Q: How does a binder grip a surface where acidic side chains, which favor water, lie beside hydrophobic patches and exposed backbone? That is the problem posed by this site on the helicase C-terminal domain of probable eukaryotic initiation factor 4A from Trypanosoma brucei brucei.

The target is: GIKQFFIAVEEEHKLDTLMDLYETVSIAQSVIFANTRRKVDWLASQLNSSNHTVSCMHSEMSKQEREKVMGTFRNGSSRVLVTTDLVARGIDVHHVNIVINFDLPTNKENYLHRIGRGGRYGRKGVAINFVTQKDVEVLREIESHYHTQIEELPVDFAAYL

The starting nanobody, numbered sequentially along its chain, is: EVQLLESGGGLVQPGGSLRLSCAASGFTFNDKAMSWVRQAPGKGPEWVSGIRIRSGSTYYADSVKGRFTISRDNSKNTLYLQMNSLRAEDTAVYYCAKSLVGYSFGGGAYRGQGTLVTVSS

Computed backbone of the complex, before any changes:
């Protein structure tokens, strides 16, 4: 199964932390979840400015637009997908080896869908949760609810990829 | 085994300076980040400063920017935090941490027992 980790980081440092992750490890394809369309658009803009090939997806897009974006991501033309929960259920991409919860899900039932339990992504991989101090209790509730362990991201986490 | 030992804390008046040290053993500074994190009484941990080892890039929380300087000496395997223009709100136990990213307040897998800085008028 997918290995689950967190990074303790406040909101204002999340973007820089995300950029550091991409500089530190070689990533085949990744999915980044954010909780609002506005944040999805903002993240995609920031990542494109840093020379990542990025697609974004949210519920305000037409079905046709979402299918086109998924096709681009599935065939590897974009390496990063930034998305909200409402469209994530259709993501079935075997090259994804990192899932990043830029925001923890507001509804903990969405957590498993985001990290792709049930083989939606590649057989190896990691899920990384950005967690503020206010989020710590929510993270522990997710652990308890799903009977899982979410540990702090180790320096050598690439061994799980 | 990785070990980190913080030192250099103490009692200082507002406006004063201190230099903290973090001696590392069990690894060399080589490819990741080091950071300083502080914890004031009754509060959660707060990220203070970070350095990327390869690039030497340094980063600071807004609350300390312009007053604190993170640095390192690779030959001594030691990380430093020069703290100038200290204020009462800087009172905390200060920890260094080895982590993958330089912005984390979680301390990674490794941090020491910390060194207490008290700024008191």

A: Every structure and binding effect here is computed, not measured. The nanobody engages mainly through its CDR3 loop, with help from CDR1, CDR2 and the framework. Substituted residues are always the binder's, and the partners they touch are the target's.

Q: The first step changes arginine 52 to tyrosine and serine 99 to arginine. What happens?

A: Arg52 in CDR2 forms salt bridges with Asp20 and Glu23, while Ser99 in CDR3 grazes Val155. Computed binding goes down sharply, and no reliable pose emerges. Losing the charge pairing may contribute.

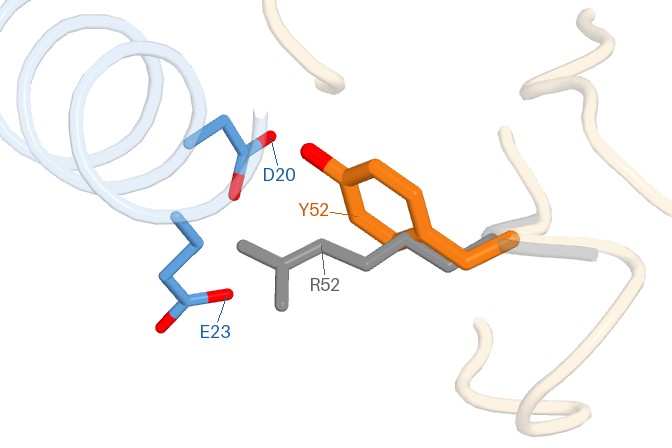
Arginine 52 to tyrosine is overlaid on the earlier pose near Asp20 and Glu23, with the old side chain gray, the new orange and target residues blue. Each close-up shows one of several predicted models, with close polar atoms joined by dashes; the description keeps to bonds found in a majority of the models.

Q: What about phenylalanine 105 to leucine with glycine 106 to serine?

A: In CDR3, Phe105 makes a backbone hydrogen bond with Ala8 and rests against Ala8 through Glu10, Thr132 and Gln133. Gly106 skims Ala8 and Glu152. The pair ranks far worse and cannot be placed reliably, so contacts offer no explanation.

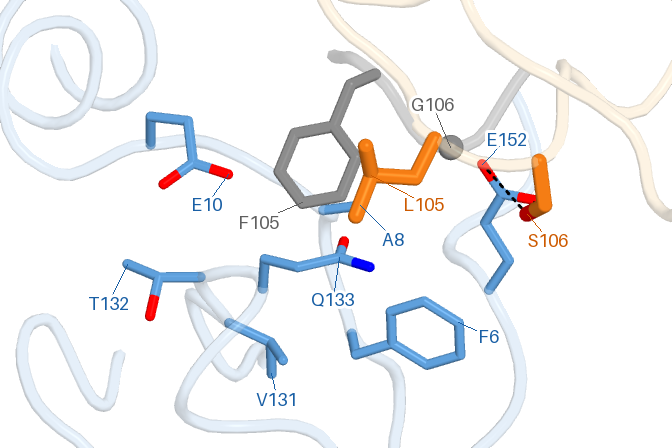
Phenylalanine 105 to leucine and glycine 106 to serine appear near target Ala8, Gln133 and Glu152.

Q: And tyrosine 103 to serine with glycine 108 to tyrosine?

A: Also in CDR3, Tyr103 lies against helical His13 and Asp16, and the Gly108 backbone hydrogen-bonds to Glu152. This is predicted to impair binding severely, leaving the pose uncertain. Lost aromatic packing or crowding at 108 could be responsible.

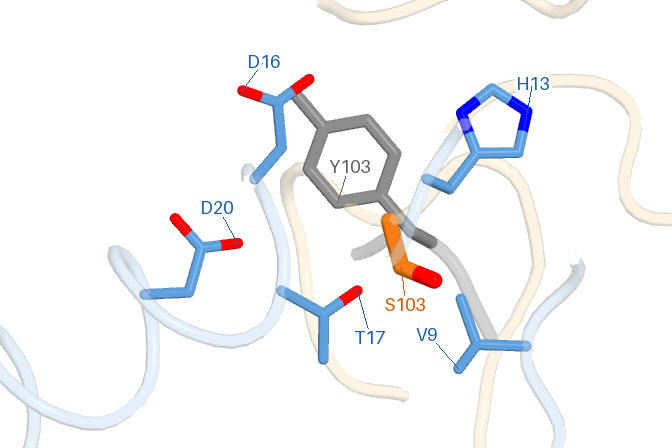
Tyrosine 103 to serine is overlaid on the earlier pose near target His13 and Asp16.

Q: Arginine 52 to lysine with phenylalanine 105 to leucine?

A: Arg52 pairs with Asp20 and Glu23, and Phe105 covers the Ala8 strand. The variant ranks far worse, without a dependable pose. Lysine keeps the charge, so arginine's shape may matter, though the second substitution clouds that inference.

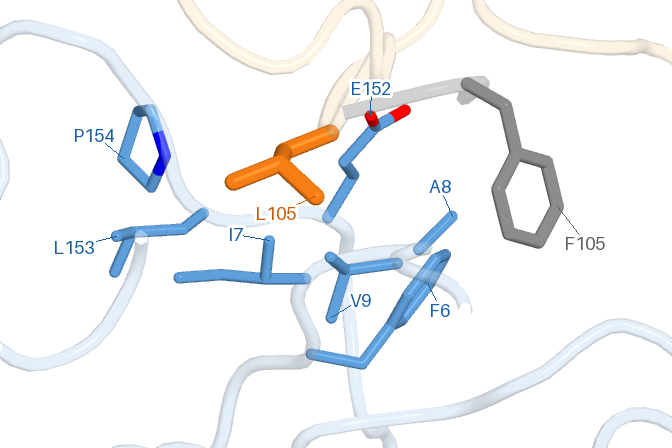
Phenylalanine 105 to leucine is overlaid on the earlier pose near target Ala8 and Val9.

Q: How do lysine 32 to isoleucine and glycine 106 to threonine fare?

A: Lys32 in CDR1 leans on Val155, and Gly106 brushes Ala8 and Glu152. Computed binding drops steeply. The pose is unresolved, but both substitutions at 106 accompany losses, suggesting that the loop needs glycine's flexibility there.

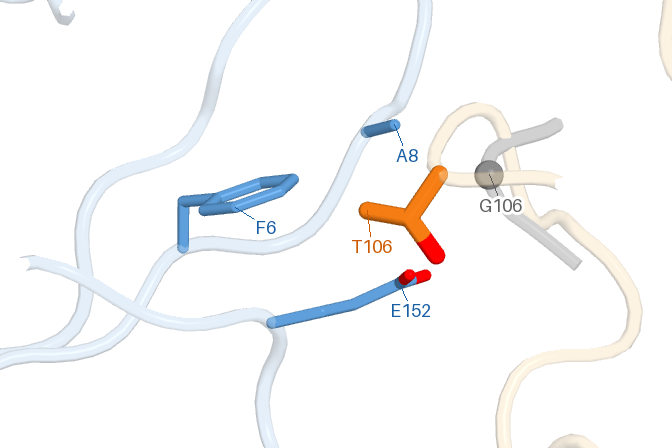
Glycine 106 to threonine is overlaid on the earlier pose near target Phe6, Ala8 and Glu152.

Q: Arginine 52 to alanine with glycine 107 to arginine?

A: Arg52 bridges to Asp20 and Glu23, while Gly107 in CDR3 hardly reaches Glu152. The step is predicted to be strongly deleterious, with no settled pose. An arginine at 107 apparently cannot replace the one removed.

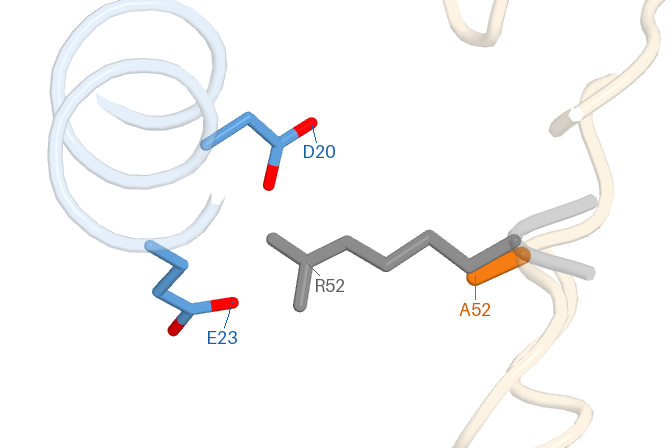
Arginine 52 to alanine is overlaid on the earlier pose near target Asp20 and Glu23.

Q: Serine 99 to proline with tyrosine 103 to histidine?

A: Ser99 lightly touches Val155, and Tyr103 covers His13 and Asp16. This ranks far worse and yields no trustworthy complex. Proline may distort the loop, or the smaller ring may pack less well.

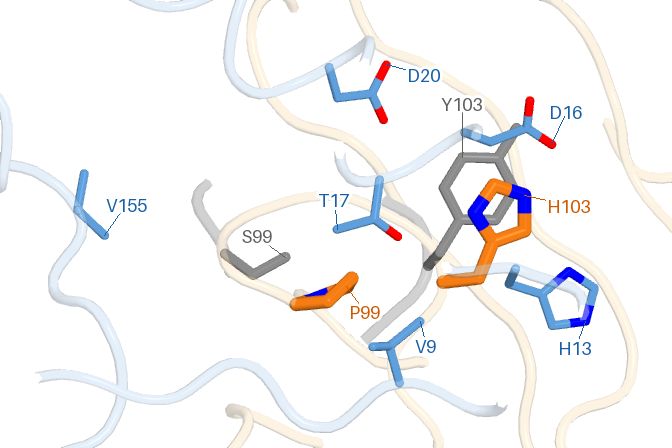
Serine 99 to proline and tyrosine 103 to histidine appear near target His13, Asp16 and Val155.

Q: What of leucine 100 to asparagine with glycine 108 to asparagine?

A: Leu100 in CDR3 nestles against Thr24, Val155 and Phe157, while Gly108 bonds to Glu152. Computed binding falls a long way, and placement is uncertain. A polar amide probably suits that largely hydrophobic patch poorly.

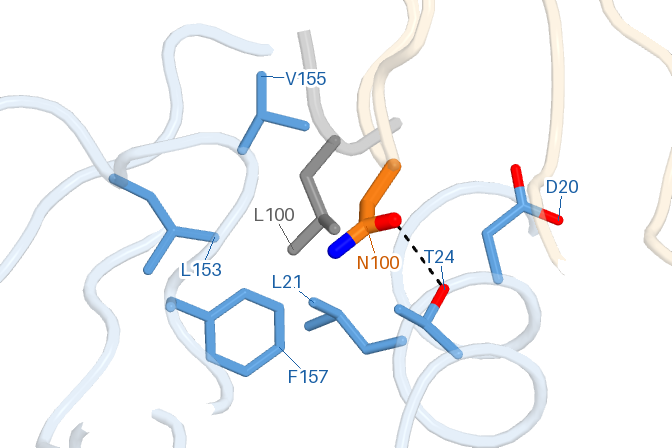
Leucine 100 to asparagine appears near target Thr24, Val155 and Phe157.

Q: Alanine 33 to valine with glycine 102 to phenylalanine?

A: Ala33 in CDR1 has no lasting target contact, and Gly102 in CDR3 just reaches Asp20. The variant ranks worse, so the starting nanobody remains the best design so far. Without a reliable pose, the cause is unclear.

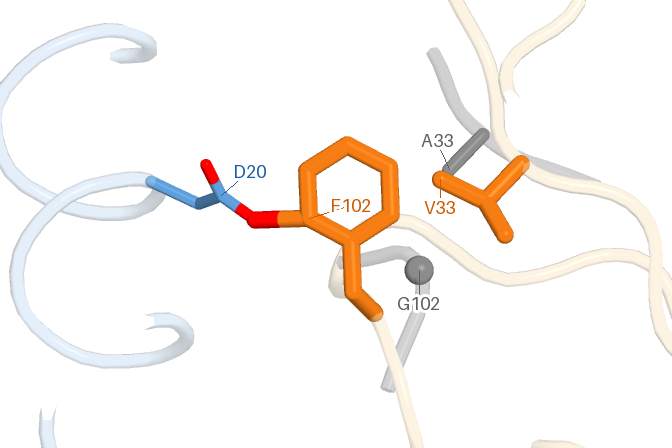
Alanine 33 to valine and glycine 102 to phenylalanine appear with target Asp20.

Q: Glycine 102 to isoleucine with phenylalanine 105 to leucine?

A: Gly102 grazes Asp20, while Phe105 spans the Ala8 strand, Thr132 and Gln133. Together they are predicted to boost binding greatly, giving a new best design so far.

The Ile102 backbone hydrogen-bonds to Asp20. Leu105 keeps the Ala8 backbone bond and packs against Ala8 and Val9. Elsewhere, binder Lys32 gains a bond to the Val155 backbone and binder Tyr110 meets Pro154, while binder Pro45, Ser104 and Gly108 lose their hydrogen bonds to the target. Branched isoleucine may steady the loop in a new arrangement, but neither substitution is tested alone. Leu105 evidently is not prohibitive, which casts suspicion on its earlier companions, Ser106 and Lys52.

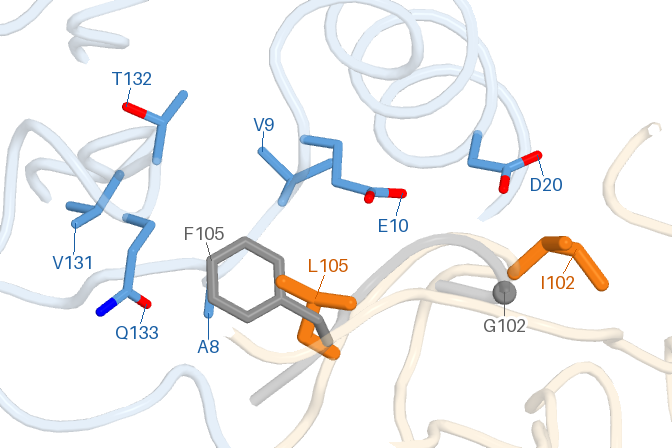
Glycine 102 to isoleucine and phenylalanine 105 to leucine appear near target Ala8, Val9 and Asp20.

Q: From there, arginine 52 to phenylalanine with serine 99 to isoleucine?

A: Arg52 now pairs with Asp20 alone, and Ser99 still skims Val155. Computed binding goes down heavily, with no clear pose. A neutral ring cannot form the salt bridge, a plausible cause.

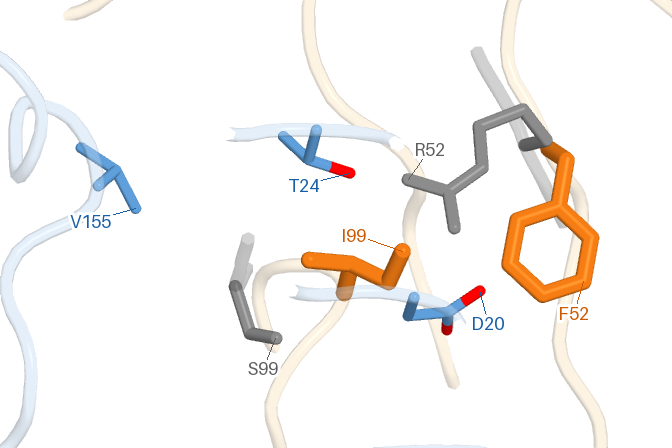
Arginine 52 to phenylalanine and serine 99 to isoleucine are overlaid on the earlier pose near target Asp20 and Val155.

Q: Leucine 100 to methionine with glycine 107 to tyrosine?

A: Leu100 touches Thr24, Leu153 and Phe157, and the Gly107 backbone now bonds to Glu152. The step is predicted to be roughly neutral and is not kept. Met100 contacts Val25, Leu153, Val155 and Phe157. Tyr107 retains the backbone bond, lies against Phe6 and hydrogen-bonds to Arg140. Binder Lys32 loses its Val155 bond, however, so gains and losses may cancel.

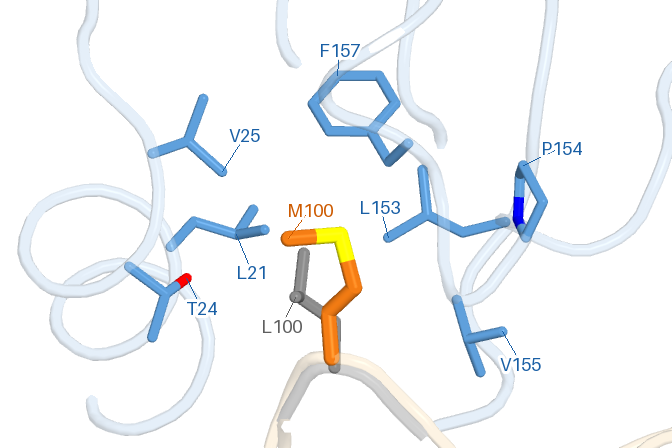
Leucine 100 to methionine appears near target Val25, Leu153, Val155 and Phe157.

Q: Leucine 100 to aspartate with tyrosine 103 to phenylalanine?

A: Leu100 occupies the Phe157 patch, and Tyr103 meets His13 and Asp16. This is predicted to diminish binding greatly, and the pose is undetermined. Burying a negative charge is probably costly, although the missing hydroxyl could also matter.

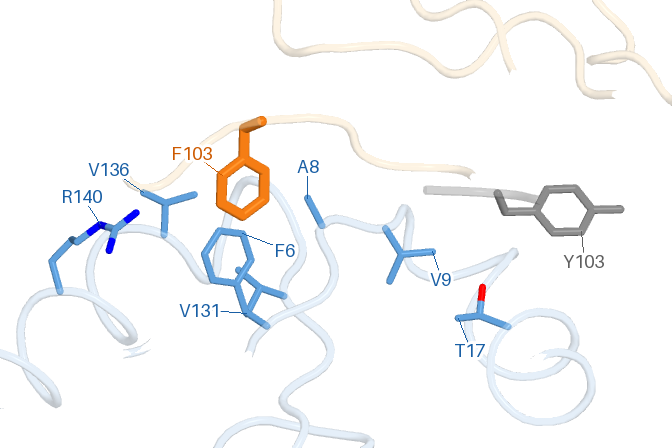
Tyrosine 103 to phenylalanine is overlaid on the earlier pose, with target Phe6, Val9 and Thr17.

Q: Lysine 32 to leucine with leucine 100 to alanine?

A: Lys32 packs against Val155 and bonds to its backbone, while Leu100 contacts Thr24, Leu153 and Phe157. Computed binding goes up, and both substitutions join the best design so far. Leu32 rests on Val155 without the hydrogen bond, and Ala100 touches Val155 and Phe157. Binder Leu105 gains contact with Glu10, while binder Tyr110 leaves Val155. Leucine may be cheaper to bury than lysine, and alanine may let the loop settle more comfortably.

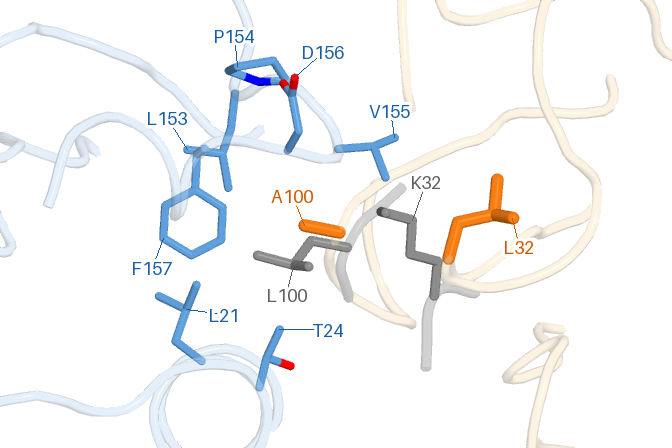
Lysine 32 to leucine and leucine 100 to alanine appear near target Val155 and Phe157.

Q: Alanine 33 to valine with alanine 100 to leucine?

A: Ala33 has no consistent partner, and Ala100 touches Val155 and Phe157. The result ranks worse. Leu100 regains Thr24, but binder Leu32 loses Val155, and Val33 makes no stable target contact. The two leucines may compete for room, or valine may shift CDR1.

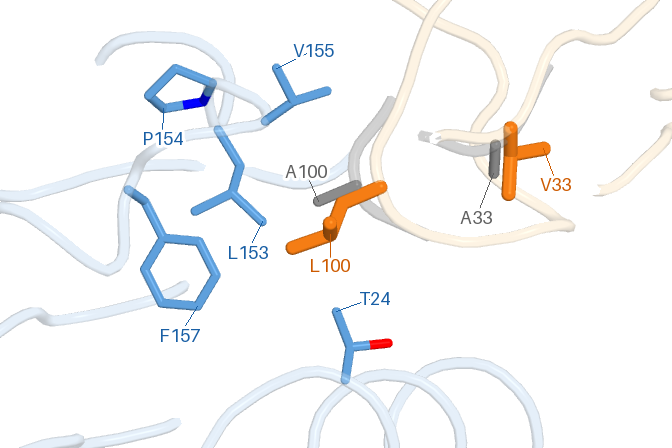
Alanine 33 to valine and alanine 100 to leucine appear with target Thr24, Val155 and Phe157.

Q: Leucine 32 to asparagine with arginine 52 to threonine?

A: Leu32 covers Val155, and Arg52 pairs with Asp20. Predicted binding is badly impaired, with no credible pose. Giving up both a nonpolar contact and a salt bridge is a likely reason.

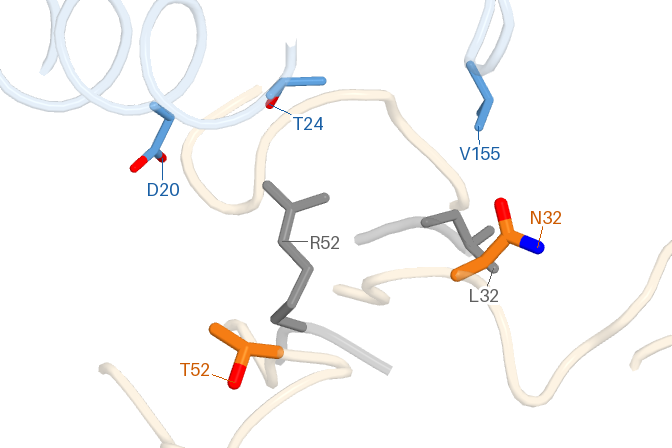
Leucine 32 to asparagine and arginine 52 to threonine appear near target Asp20 and Val155.

Q: Arginine 52 to leucine with tyrosine 103 to histidine?

A: Arg52 holds Asp20, beside Tyr103 on His13 and Asp16. This ranks far worse. His103 keeps both contacts and adds a hydrogen bond to Asp20, whereas Leu52 finds no steady partner, which points toward the lost salt bridge.

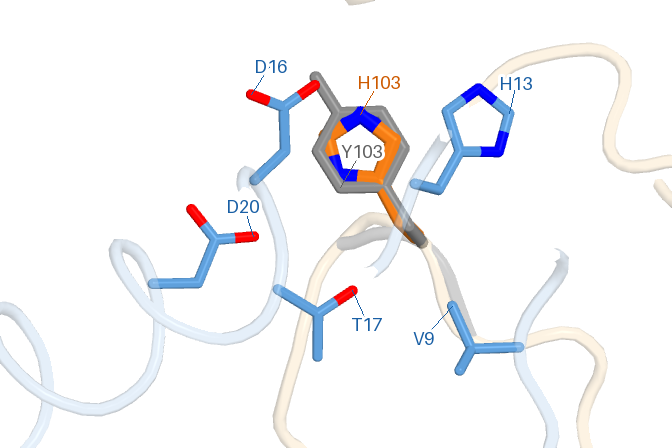
Tyrosine 103 to histidine appears near target His13, Asp16 and Asp20.

Q: Arginine 52 to serine with glycine 107 to phenylalanine?

A: Arg52 bridges to Asp20, and the Gly107 backbone bonds to Glu152. Computed binding goes down markedly, a large loss. Phe107 preserves that bond and reaches Phe6, but Ser52 loses steady contact with the target. The added packing seems unable to offset the missing charge pair.

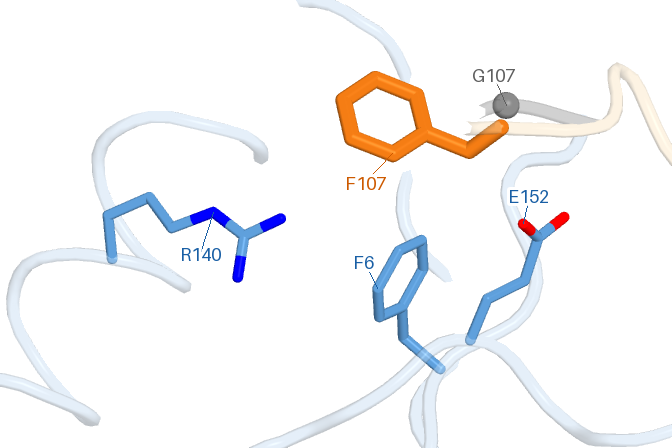
Glycine 107 to phenylalanine appears near target Phe6, Arg140 and Glu152.

Q: Which design ranks best overall?

A: It combines lysine 32 to leucine, leucine 100 to alanine, glycine 102 to isoleucine and phenylalanine 105 to leucine. It ranks far better than the start, with a confidently predicted interface.

Its sequence is: EVQLLESGGGLVQPGGSLRLSCAASGFTFNDLAMSWVRQAPGKGPEWVSGIRIRSGSTYYADSVKGRFTISRDNSKNTLYLQMNSLRAEDTAVYYCAKSAVIYSLGGGAYRGQGTLVTVSS

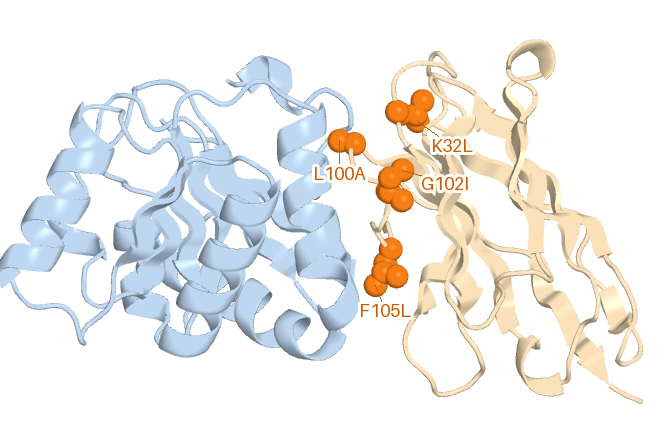
The final complex shows the target pale blue, the binder pale orange and the substituted side chains as orange spheres.

Q: What does this target want from a binder?

A: The predictions favor binder Arg52 opposite target Asp20. Every variant replacing it ranks far worse, even with lysine, though each carries a second substitution. Along that target helix, they favor aromatic Tyr103 against His13 and Asp16, nonpolar Val101 against Thr17 and Leu21, and branched Ile102 with its backbone bonded to Asp20.

At target Val155 and Phe157, the favored binder pair is hydrophobic Leu32 with small Ala100. Binder Leu105 and Gly107 supply backbone bonds to Ala8 and Glu152, and position 107 appears to have room for a ring, without demonstrated benefit.

The paired substitutions argue, tentatively, against polar or acidic residues at binder position 100 and against replacing Ala33, Ser99, Gly106 or Gly108. Overall, the predictions favor keeping the salt bridge and fitting modest nonpolar side chains together over simply adding bulk.